# Design review: a nanobody against an FMN-binding domain-containing protein

The starting design is a 117-residue nanobody (VHH) that sits with all three CDR loops and part of its framework against an FMN-binding domain-containing protein from the FCB group of bacteria. The target sequence may represent just one domain of that protein. Every structure and binding outcome here is computed, not measured.

Target: MTLALAVLLLTAQNPAAPPAKLVASIARLFGPGTRVDTLRVDTASVLRVSRADSLLGFAAVGNVLGKDQPITFLVAIDPADRLKDVDILVYREPYGGEVAYEPWRRQFRGKSAGDSLRVGKEIRSISGATISVHAVTRGVRRMLSDLTAWHQSGAIR

Starting design: EVQLVESGGGLVQTGGSLRLSCTASGSIFGFLDMGWYRQVPGTQYELVAGIDLLGNTKYEDSVKGRFTISRDNAKNTLYLQMNSLKPEDTGMYYCAGTYGFRSPPSWGQGTQVTVSS

A model of the two together, with the target as the first chain:
């Protein structure tokens, strides 16, 4: 072990490291051992997720206003432009956090930009979380539409 | 909404250094793509340096090797270390954060950097 390695081990954490919740979400949705690259489209960053040079899909971080605070979430799509999942990364209010529960989020799985993705149609609400349900559903719909259009046009690949 | 507050500007002689800071209110800082922009009076804004949510950096060609962008996500703070300053670096420097989708960037109020000959 060289002195240079010992110095590197002592230089502490990487303060620019991505949020742990983002890293965990990508690993859960796409599996371990993935490469994540950032693509720039307009003012947006799209995460390109691949393994061994094969595209696994795209993801993006979004924010929507809940009742009074932003809800930070991730949208992930597969290479066929279908939703893999939606994950709630940060929820900041005392009520409505049930939008993070897998039984509610799985309703998005497999949906595409051609689906209505509206509360009361394809997406069921949650009693006591109506504002957050509508906000997340609208955010997911908009982000899925953008990701799909960019992928089909070749702006992301 | 995130609020961004810049500091660290000032008057400095050619060849000098300054360190700009941008502190974000709120808890979404680590999920933002961040950048420093500058405006020379009477011109358009230009990106000086950017750092994305994964920590990848990019720089305008005229500042490469002299400026270093960094972020501390635990402190909700973005930095710009500016070395070997030149008079052409004079301008108002703004911190900006981008959510990515359908949201306009959040901008700070700016901090003045003046580099004298």
């Amino acid at each position: 072990m060289t002195l240079a390695l010992a110095v590197l081990l002592l230089t502490a954490q990487n303060p620019a490291a991505p949020p742990a919740k983002l890293v965990a979400s990508i690993a859960r949705l796409f599996g371990p051992g993935t490469r994540v690259d950032t693509l720039r489209v307009d003012t947006a960053s799209v995460l390109r997720v691949s393994r061994a040079d094969s595209l696994l899909g795209f993801a993006a971080v979004g924010n929507v206003l809940g009742k009074d605070q932003p809800i930070t979430f991730l949208v992930a799509i597969d290479p066929a432009d279908r939703l893999k999942d939606v994950d709630i990364l940060v929820y900041r209010e005392p009520y409505g956090g049930e939008v993070a529960y897998e039984p509610w989020r799985r309703q998005f799985r497999g949906k595409s930009a051609g689906d209505s993705l509206r509360v009361g149609k394809e997406i069921r609400s949650i009693s006591g979380a109506t504002i957050s349900v509508h906000a997340v559903t609208r955010g997911v719909r908009r982000m899925l539409s953008d990701l799909t259009a960019w992928h089909q046009s070749g702006a992301i690949r | 909404e995130v609020q961004l507050v810049e500091s660290g500007g000032g008057l400095v002689q050619t060849g000098g250094s300054l360190r700009l800071s941008c502190t974000a209110s709120g808890s979404i800082f680590g999920f933002l793509d961040m950048g420093w922009y500058r405006q020379v009076p009477g011109t358009q804004y230009e990106l000086v340096a950017g750092i994305d949510l994964l920590g990848n950096t990019k720089y305008e060609d005229s500042v490469k090797g002299r400026f270093t962008i960094s972020r501390d996500n635990a402190k909700n703070t973005l930095y710009l270390q500016m070395n070997s300053l030149k008079p052409e670096d004079t301008g108002m420097y703004y911190c900006a954060g981008t959510y990515g989708f359908r949201s306009p960037p959040s901008w700070g109020q700016g901090t003045q950097v003046t580099v004298s000959s």

Numbering runs sequentially along each chain and follows no antibody scheme.

In CDR1, Ser27 hydrogen-bonds to target Arg92, and Phe31 rests on target Pro19, Val61, Thr72, Leu89 and Val90. Asp33 forms a salt bridge with target Arg40 and a hydrogen bond with target Ser45. In CDR2, Asp52 hydrogen-bonds to target Thr38, Leu53 and Leu54 cover a nonpolar patch, and Lys58 lies near the like charge of target Arg40.

In CDR3, Tyr99 touches target Asn63, while Phe101 nestles among target Ala44, Ala60 and the helix residues Met143, Asp146, Leu147 and Trp150. Its neighbour Arg102 pairs with target Asp146. Framework residues 71 to 73 meet the target's loop from Pro15 to Ala17.

Each mutant is made from and compared with the working design, the best one up to that point.

## Asp52→Gln/Phe101→Ile/Arg102→Lys

Once Asp52→Gln/Phe101→Ile/Arg102→Lys is introduced, the predicted interaction weakens sharply. No reliable complex emerges, so the new contacts are unknown. The substitutions disturb both the hydrogen bond to target Thr38 and the CDR3 contacts with the helix. Branched isoleucine may fill the phenylalanine's pocket poorly, but its effect cannot be separated from the others. The starting design remains the working design.

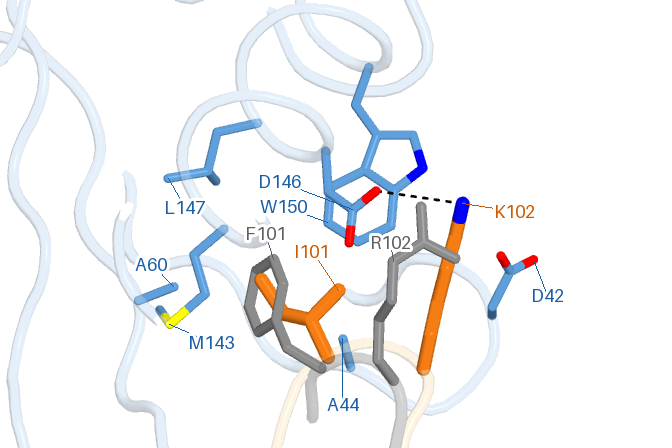
Phe101→Ile and Arg102→Lys near target Met143, Asp146, Leu147 and Trp150, with old side chains gray, new ones orange and target residues blue. In every panel, a dashed line is a polar contact in that particular model; the text goes by what most predictions agree on, which may be fewer bonds.

## Asp52→Arg/Phe101→Met

In a word, the prediction for Asp52→Arg/Phe101→Met is worse, and by a wide margin. Again the binder has no dependable placement. Arginine puts positive charge at the Thr38 contact, not far from target Arg40, and methionine swaps a rigid ring for a flexible chain in the helix pocket. Either could be costly, and neither is kept.

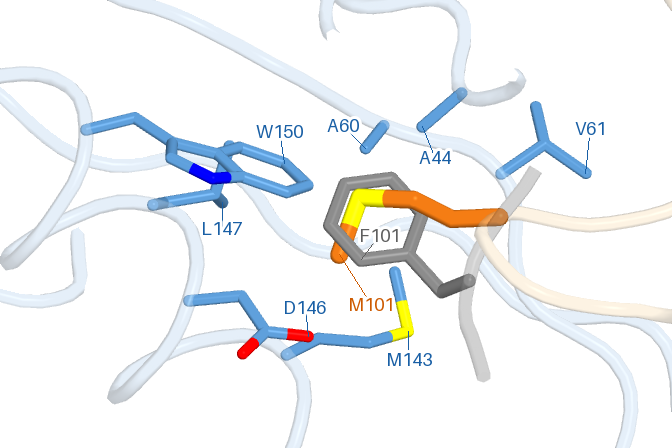
Phe101→Met among target Ala44, Ala60, Met143, Leu147 and Trp150.

## Ile28→Asp/Asp52→Trp

The binding outlook for Ile28→Asp/Asp52→Trp is likely positive. Ile28 in CDR1 only grazes the target, whereas Asp28 forms a salt bridge with target Arg92 and lies against target Val90. Trp52 gives up the hydrogen bond to target Thr38 but covers both Thr38 and Arg40, and an indole ring is a good partner for arginine.

Binder Asn56 now supplies a hydrogen bond to Thr38, and binder Lys58 no longer crowds Arg40. Both substitutions plausibly help, and this mutant becomes the working design.

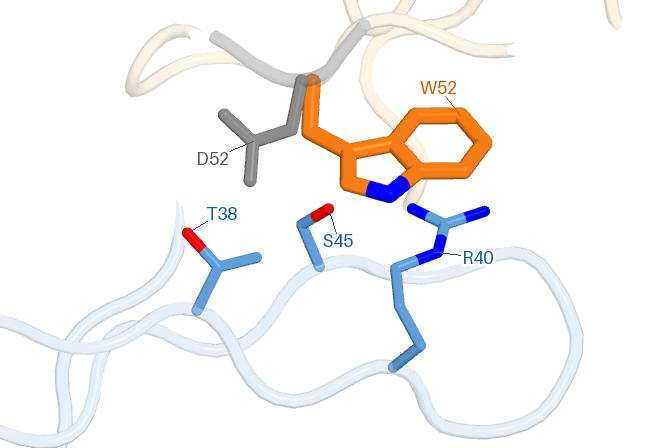
Asp52→Trp beside target Thr38, Arg40 and Ser45.

## Asp28→Trp/Gly30→His/Phe101→Glu

Relative to the working design, Asp28→Trp/Gly30→His/Phe101→Glu probably binds far worse. It yields no trustworthy pose. Trp28 cannot form the salt bridge with target Arg92, and His30 adds bulk where glycine just brushes target Pro19. Glu101 would bring a charge into a mostly nonpolar pocket beside target Asp146, which looks especially unfavorable. All three are dropped.

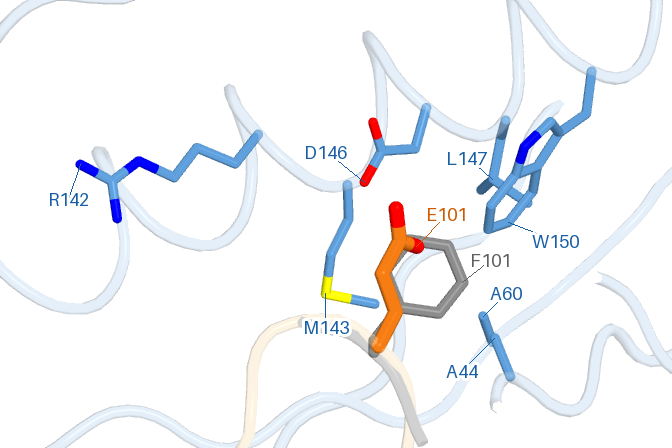
Phe101→Glu, laid onto the earlier design's pose, near target Arg142, Met143, Asp146, Leu147 and Trp150.

## Asp28→Lys/Gly30→Arg

With Asp28→Lys/Gly30→Arg in place, the modelled interaction becomes much weaker. Lys28 reverses the charge that pairs with target Arg92, and Arg30 adds another positive group near target Pro19 and Lys21. Repulsion is a reasonable inference, though there is no credible complex in which to check it. The working design stands.

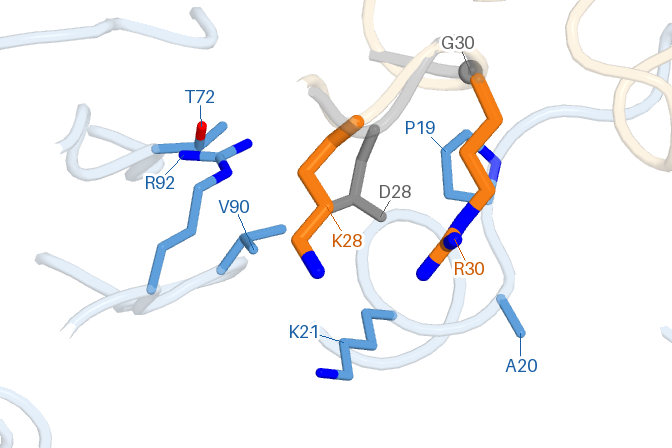
Asp28→Lys and Gly30→Arg, laid onto the earlier design's pose, near target Pro19, Lys21, Val90 and Arg92.

## Ile51→Val/Leu53→Asn

The short verdict on Ile51→Val/Leu53→Asn is a much worse prediction. The binder's position becomes uncertain. Within CDR2, Ile51 has no consistent target contact, while Leu53 sits against target Leu22 and Val61. A polar amide on that greasy surface is the likelier cause, although Val51 could alter the loop's support. Neither is retained.

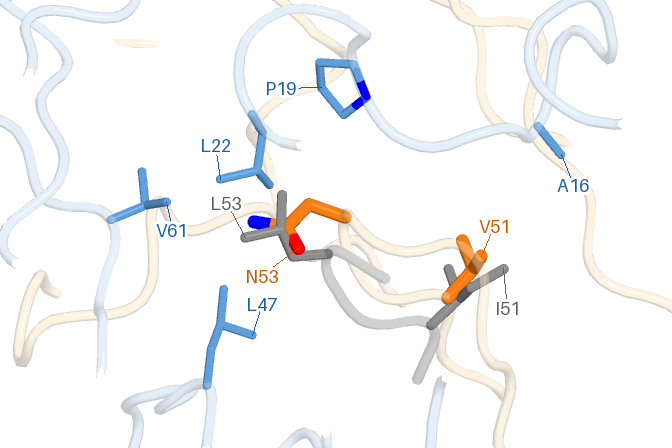
Leu53→Asn and Ile51→Val with target Ala16, Pro19, Leu22, Leu47 and Val61.

## Asn56→Glu/Tyr99→Phe

For Asn56→Glu/Tyr99→Phe, the binding outlook is likely neutral. Glu56 in CDR2 keeps the hydrogen bond to target Thr38 and adds one to its backbone. Phe99 touches target Asn63 and Thr72 just as tyrosine does, suggesting that the hydroxyl is dispensable.

Binder Phe101 gains a backbone hydrogen bond with target Val61, while binder Asp28 slips off target Val90. With no net benefit, the working design is unchanged.

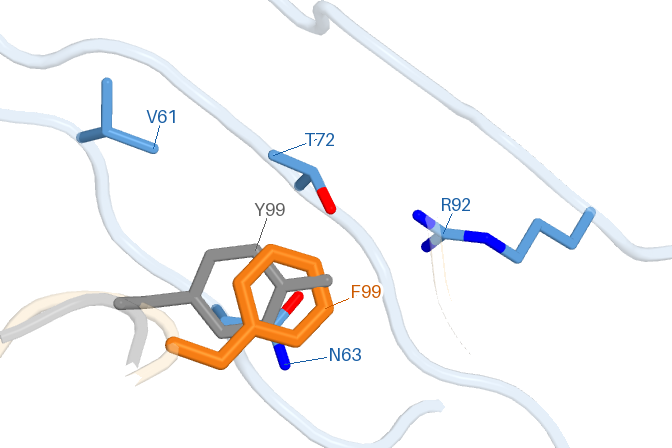
Tyr99→Phe near target Val61, Asn63, Thr72 and Arg92.

## Asp28→His/Leu53→Ala

Compared with the working design, Asp28→His/Leu53→Ala is expected to bind far worse. No convincing pose is found. Histidine removes the negative charge facing target Arg92, and alanine is probably too short to cover target Leu22 and Val61. This fits a need for nonpolar bulk at 53, without isolating it. Both are discarded.

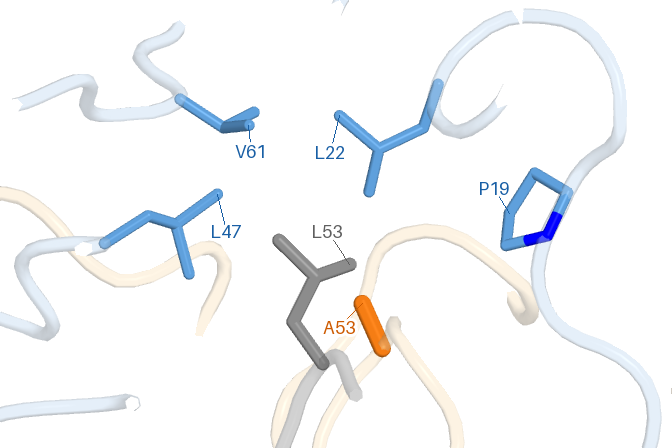
Leu53→Ala facing target Pro19, Leu22, Leu47 and Val61.

## Asp28→Gly/Asp33→Gln/Tyr99→Phe

Introducing Asp28→Gly/Asp33→Gln/Tyr99→Phe greatly weakens the predicted interaction. Here the complex is still readable. Gly28 loses the salt bridge to target Arg92, and Gln33 keeps the hydrogen bond to target Ser45 but loses the salt bridge to target Arg40. Phe99 holds target Asn63 and leaves Thr72.

Contacts with target Pro15 and Pro18 also disappear, while binder Ser27 and Ile51 pick up others. Since Phe99 is tolerated alongside Glu56, the missing acids are the more probable cause. The mutant is set aside.

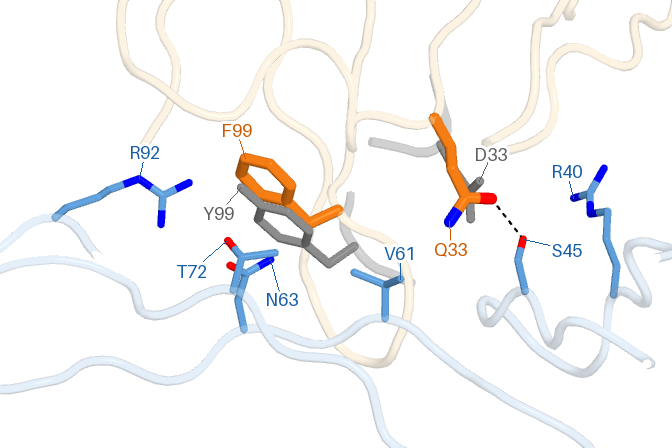
Tyr99→Phe and Asp33→Gln with target Arg40, Ser45, Asn63, Thr72 and Arg92.

## Leu54→Thr/Gly100→His

Summed up briefly, Leu54→Thr/Gly100→His is predicted to be far worse. The binder cannot be placed with confidence. Threonine is shorter and more polar than the leucine that spans target Pro18, Val36 and Leu47. Gly100 in CDR3 makes a backbone hydrogen bond with target Ala44, and a side chain there might disrupt that close approach. Neither goes forward.

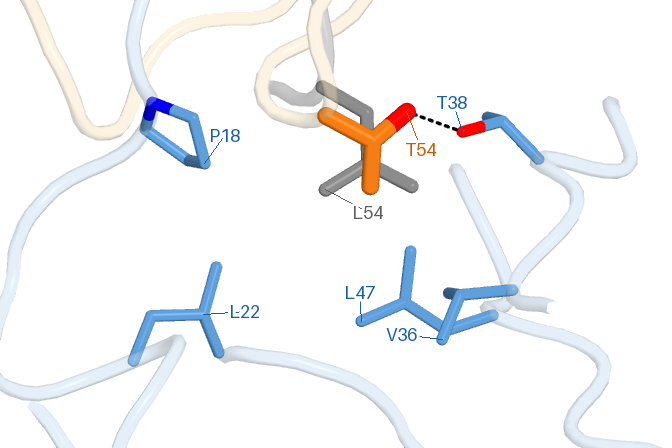
Leu54→Thr near target Pro18, Leu22, Val36, Thr38 and Leu47.

## Gly30→Val/Lys58→Asn/Tyr99→Phe

Gly30→Val/Lys58→Asn/Tyr99→Phe has a likely positive binding outlook. Val30 turns a glancing contact with target Pro19 into proper nonpolar packing. Asn58 only skims target Arg40, but it removes a positive charge from that neighbourhood. Phe99 stays on target Asn63, adds a backbone hydrogen bond to it, and trades target Thr72 for Pro70.

Binder Asn73 engages target Pro15 more closely, and binder Phe101 gains the backbone bond to target Val61. Binder Asp28 and Leu54 lose touch with target Val90 and Pro18, respectively. No single substitution can claim the gain, and all three enter the working design.

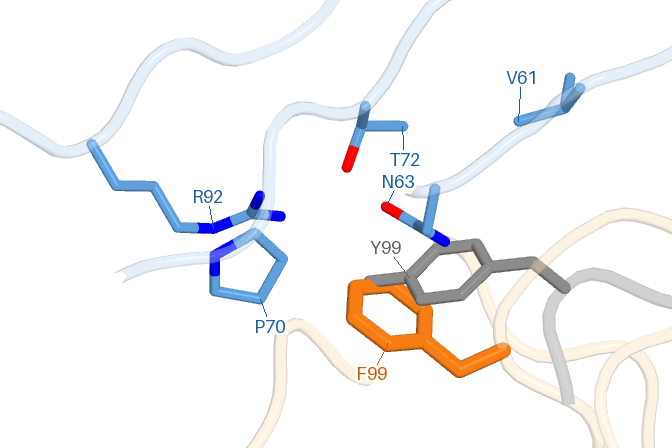
Tyr99→Phe beside target Val61, Asn63, Pro70, Thr72 and Arg92.

## Phe31→Ile/Trp52→Asp/Phe101→Met

Against the updated working design, Phe31→Ile/Trp52→Asp/Phe101→Met probably binds much worse. There is no reliable pose to inspect. The mutant strips an aromatic ring from each CDR: Phe31 from target Pro19, Thr72, Leu89 and Val90, Trp52 from target Thr38 and Arg40, and Phe101 from the helix pocket. Asp52 is compatible with the starting pose, so that reversion alone seems an unlikely explanation. The rings stay.

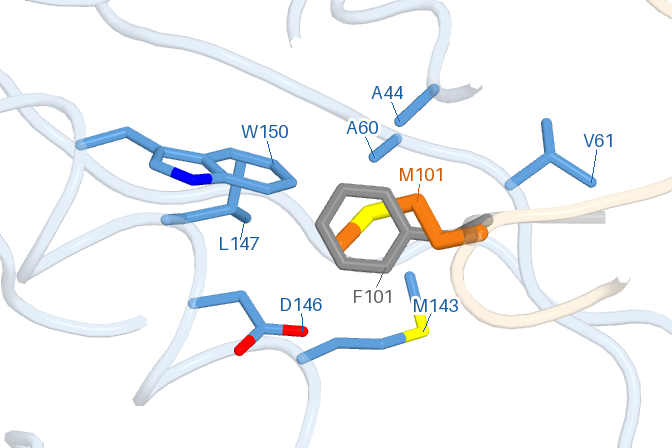
Phe101→Met against target Ala44, Ala60, Val61, Met143, Leu147 and Trp150.

## Gly100→Arg/Phe101→Met/Arg102→Ser

Once Gly100→Arg/Phe101→Met/Arg102→Ser is made, the computed interaction weakens substantially. Arg100, like the glycine in the working design, makes only marginal contact. Met101 occupies the pocket but loses target Asp146 and the backbone bond to target Val61. Ser102 reduces the Asp146 salt bridge to a hydrogen bond and no longer reaches target Trp150.

Small gains at target Thr43 and Ser45 come with lost packing at target Pro15 and Pro70. A looser hold on the helix is the probable cost, and CDR3 stays as it is.

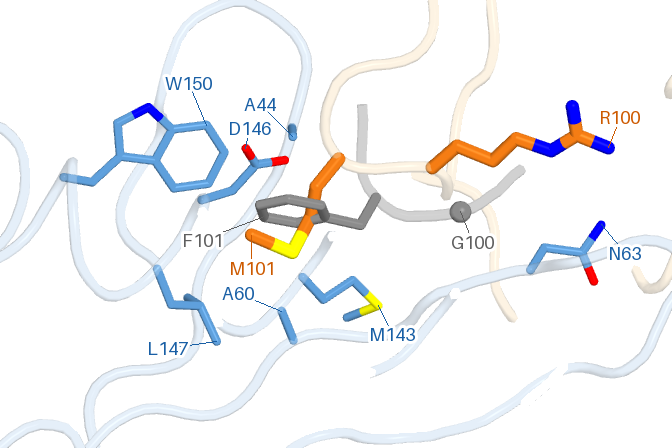
Phe101→Met and Gly100→Arg near target Ala44, Asn63, Met143, Asp146 and Trp150.

## Met34→Leu/Leu54→Met/Ser103→Gly

If I had to sum up the prediction for Met34→Leu/Leu54→Met/Ser103→Gly in a word, it would be better. Met54 keeps leucine's contacts with target Leu22, Val36 and Leu47 and also reaches target Pro18, perhaps because its chain is longer and more flexible. Positions 34 in CDR1 and 103 in CDR3 have no lasting target contact before or after, though they may influence loop shape. All three are carried into the working design.

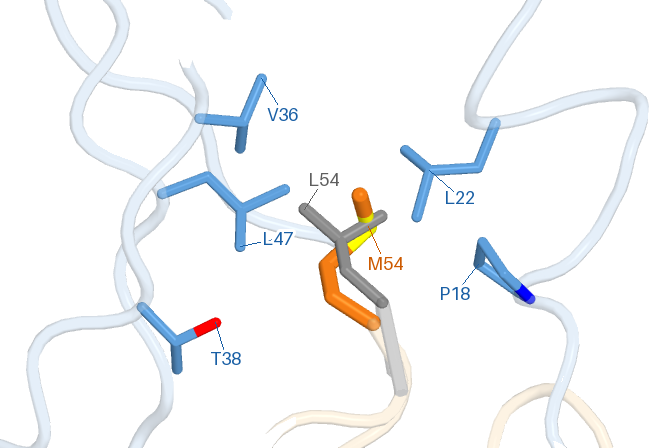
Leu54→Met among target Pro18, Leu22, Val36, Thr38 and Leu47.

## Asp33→Ile/Asn56→Ser/Arg102→Tyr

The binding outlook for Asp33→Ile/Asn56→Ser/Arg102→Tyr is likely to be strongly negative. The pose becomes unreliable. Ile33 can make neither polar contact with target Arg40 and Ser45, Ser56 may fall short of target Thr38, and Tyr102 has no charge to offer target Asp146. Losing both salt bridges is a plausible reason, and none of the substitutions is adopted.

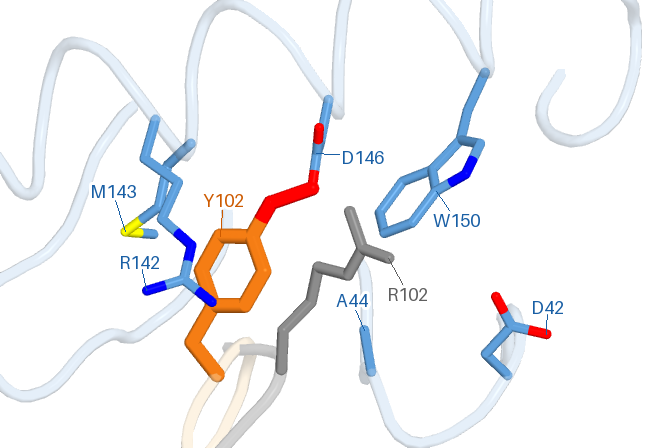
Arg102→Tyr near target Asp42, Arg142, Met143, Asp146 and Trp150.

## Val30→Trp/Met54→Leu/Arg102→Lys

Relative to the working design, Val30→Trp/Met54→Leu/Arg102→Lys probably binds far worse. Yet Trp30 still rests on target Pro19, and Lys102 keeps the Asp146 salt bridge and the Trp150 contact on the target helix. Leu54 retains target Pro18, Val36 and Leu47, losing only Leu22. The contacts do not explain so large a drop. The working design is kept.

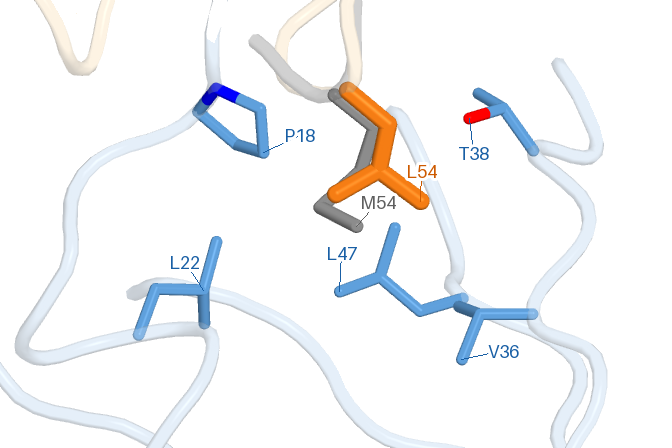
Met54→Leu with target Pro18, Leu22, Val36, Thr38 and Leu47.

## The final design

The best design overall carries Ile28→Asp/Gly30→Val/Met34→Leu/Asp52→Trp/Leu54→Met/Lys58→Asn/Tyr99→Phe/Ser103→Gly. It is predicted to bind far better than the start, and its interface is modelled with confidence.

Final design: EVQLVESGGGLVQTGGSLRLSCTASGSDFVFLDLGWYRQVPGTQYELVAGIWLMGNTNYEDSVKGRFTISRDNAKNTLYLQMNSLKPEDTGMYYCAGTFGFRGPPSWGQGTQVTVSS

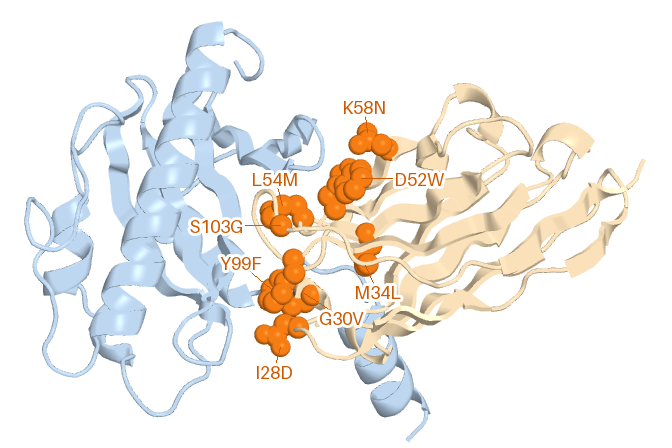
The whole final complex, with the target pale blue, the binder pale orange and side chains that differ from the start as orange spheres.

## What this target wants from a binder

The predictions favor nonpolar anchors flanked by matched charges, although every substitution was tested in combination. Phe101 fills the pocket by target Met143, Leu147 and Trp150, and Phe31 covers target Pro19, Leu89 and Val90. Leu53 and Met54 supply nonpolar bulk around target Leu22, Val36, Leu47 and Val61, while Trp52 lies over target Thr38 and Arg40.

Around these, the models prefer acids at binder positions 28 and 33, facing target Arg92 and Arg40, and arginine at 102, facing target Asp146. Valine suits position 30, either phenylalanine or tyrosine fits at 99, and asparagine or glutamate at 56 can hydrogen-bond to target Thr38. The framework contacts from 71 to 73 persist in the final design but are never substituted.

The predictions argue against replacing Phe101, removing the salt bridges, or putting small or polar residues at 53 and 54. Positive charge near the target's arginines and large side chains at 30 or 100 also appear only with poorer predictions.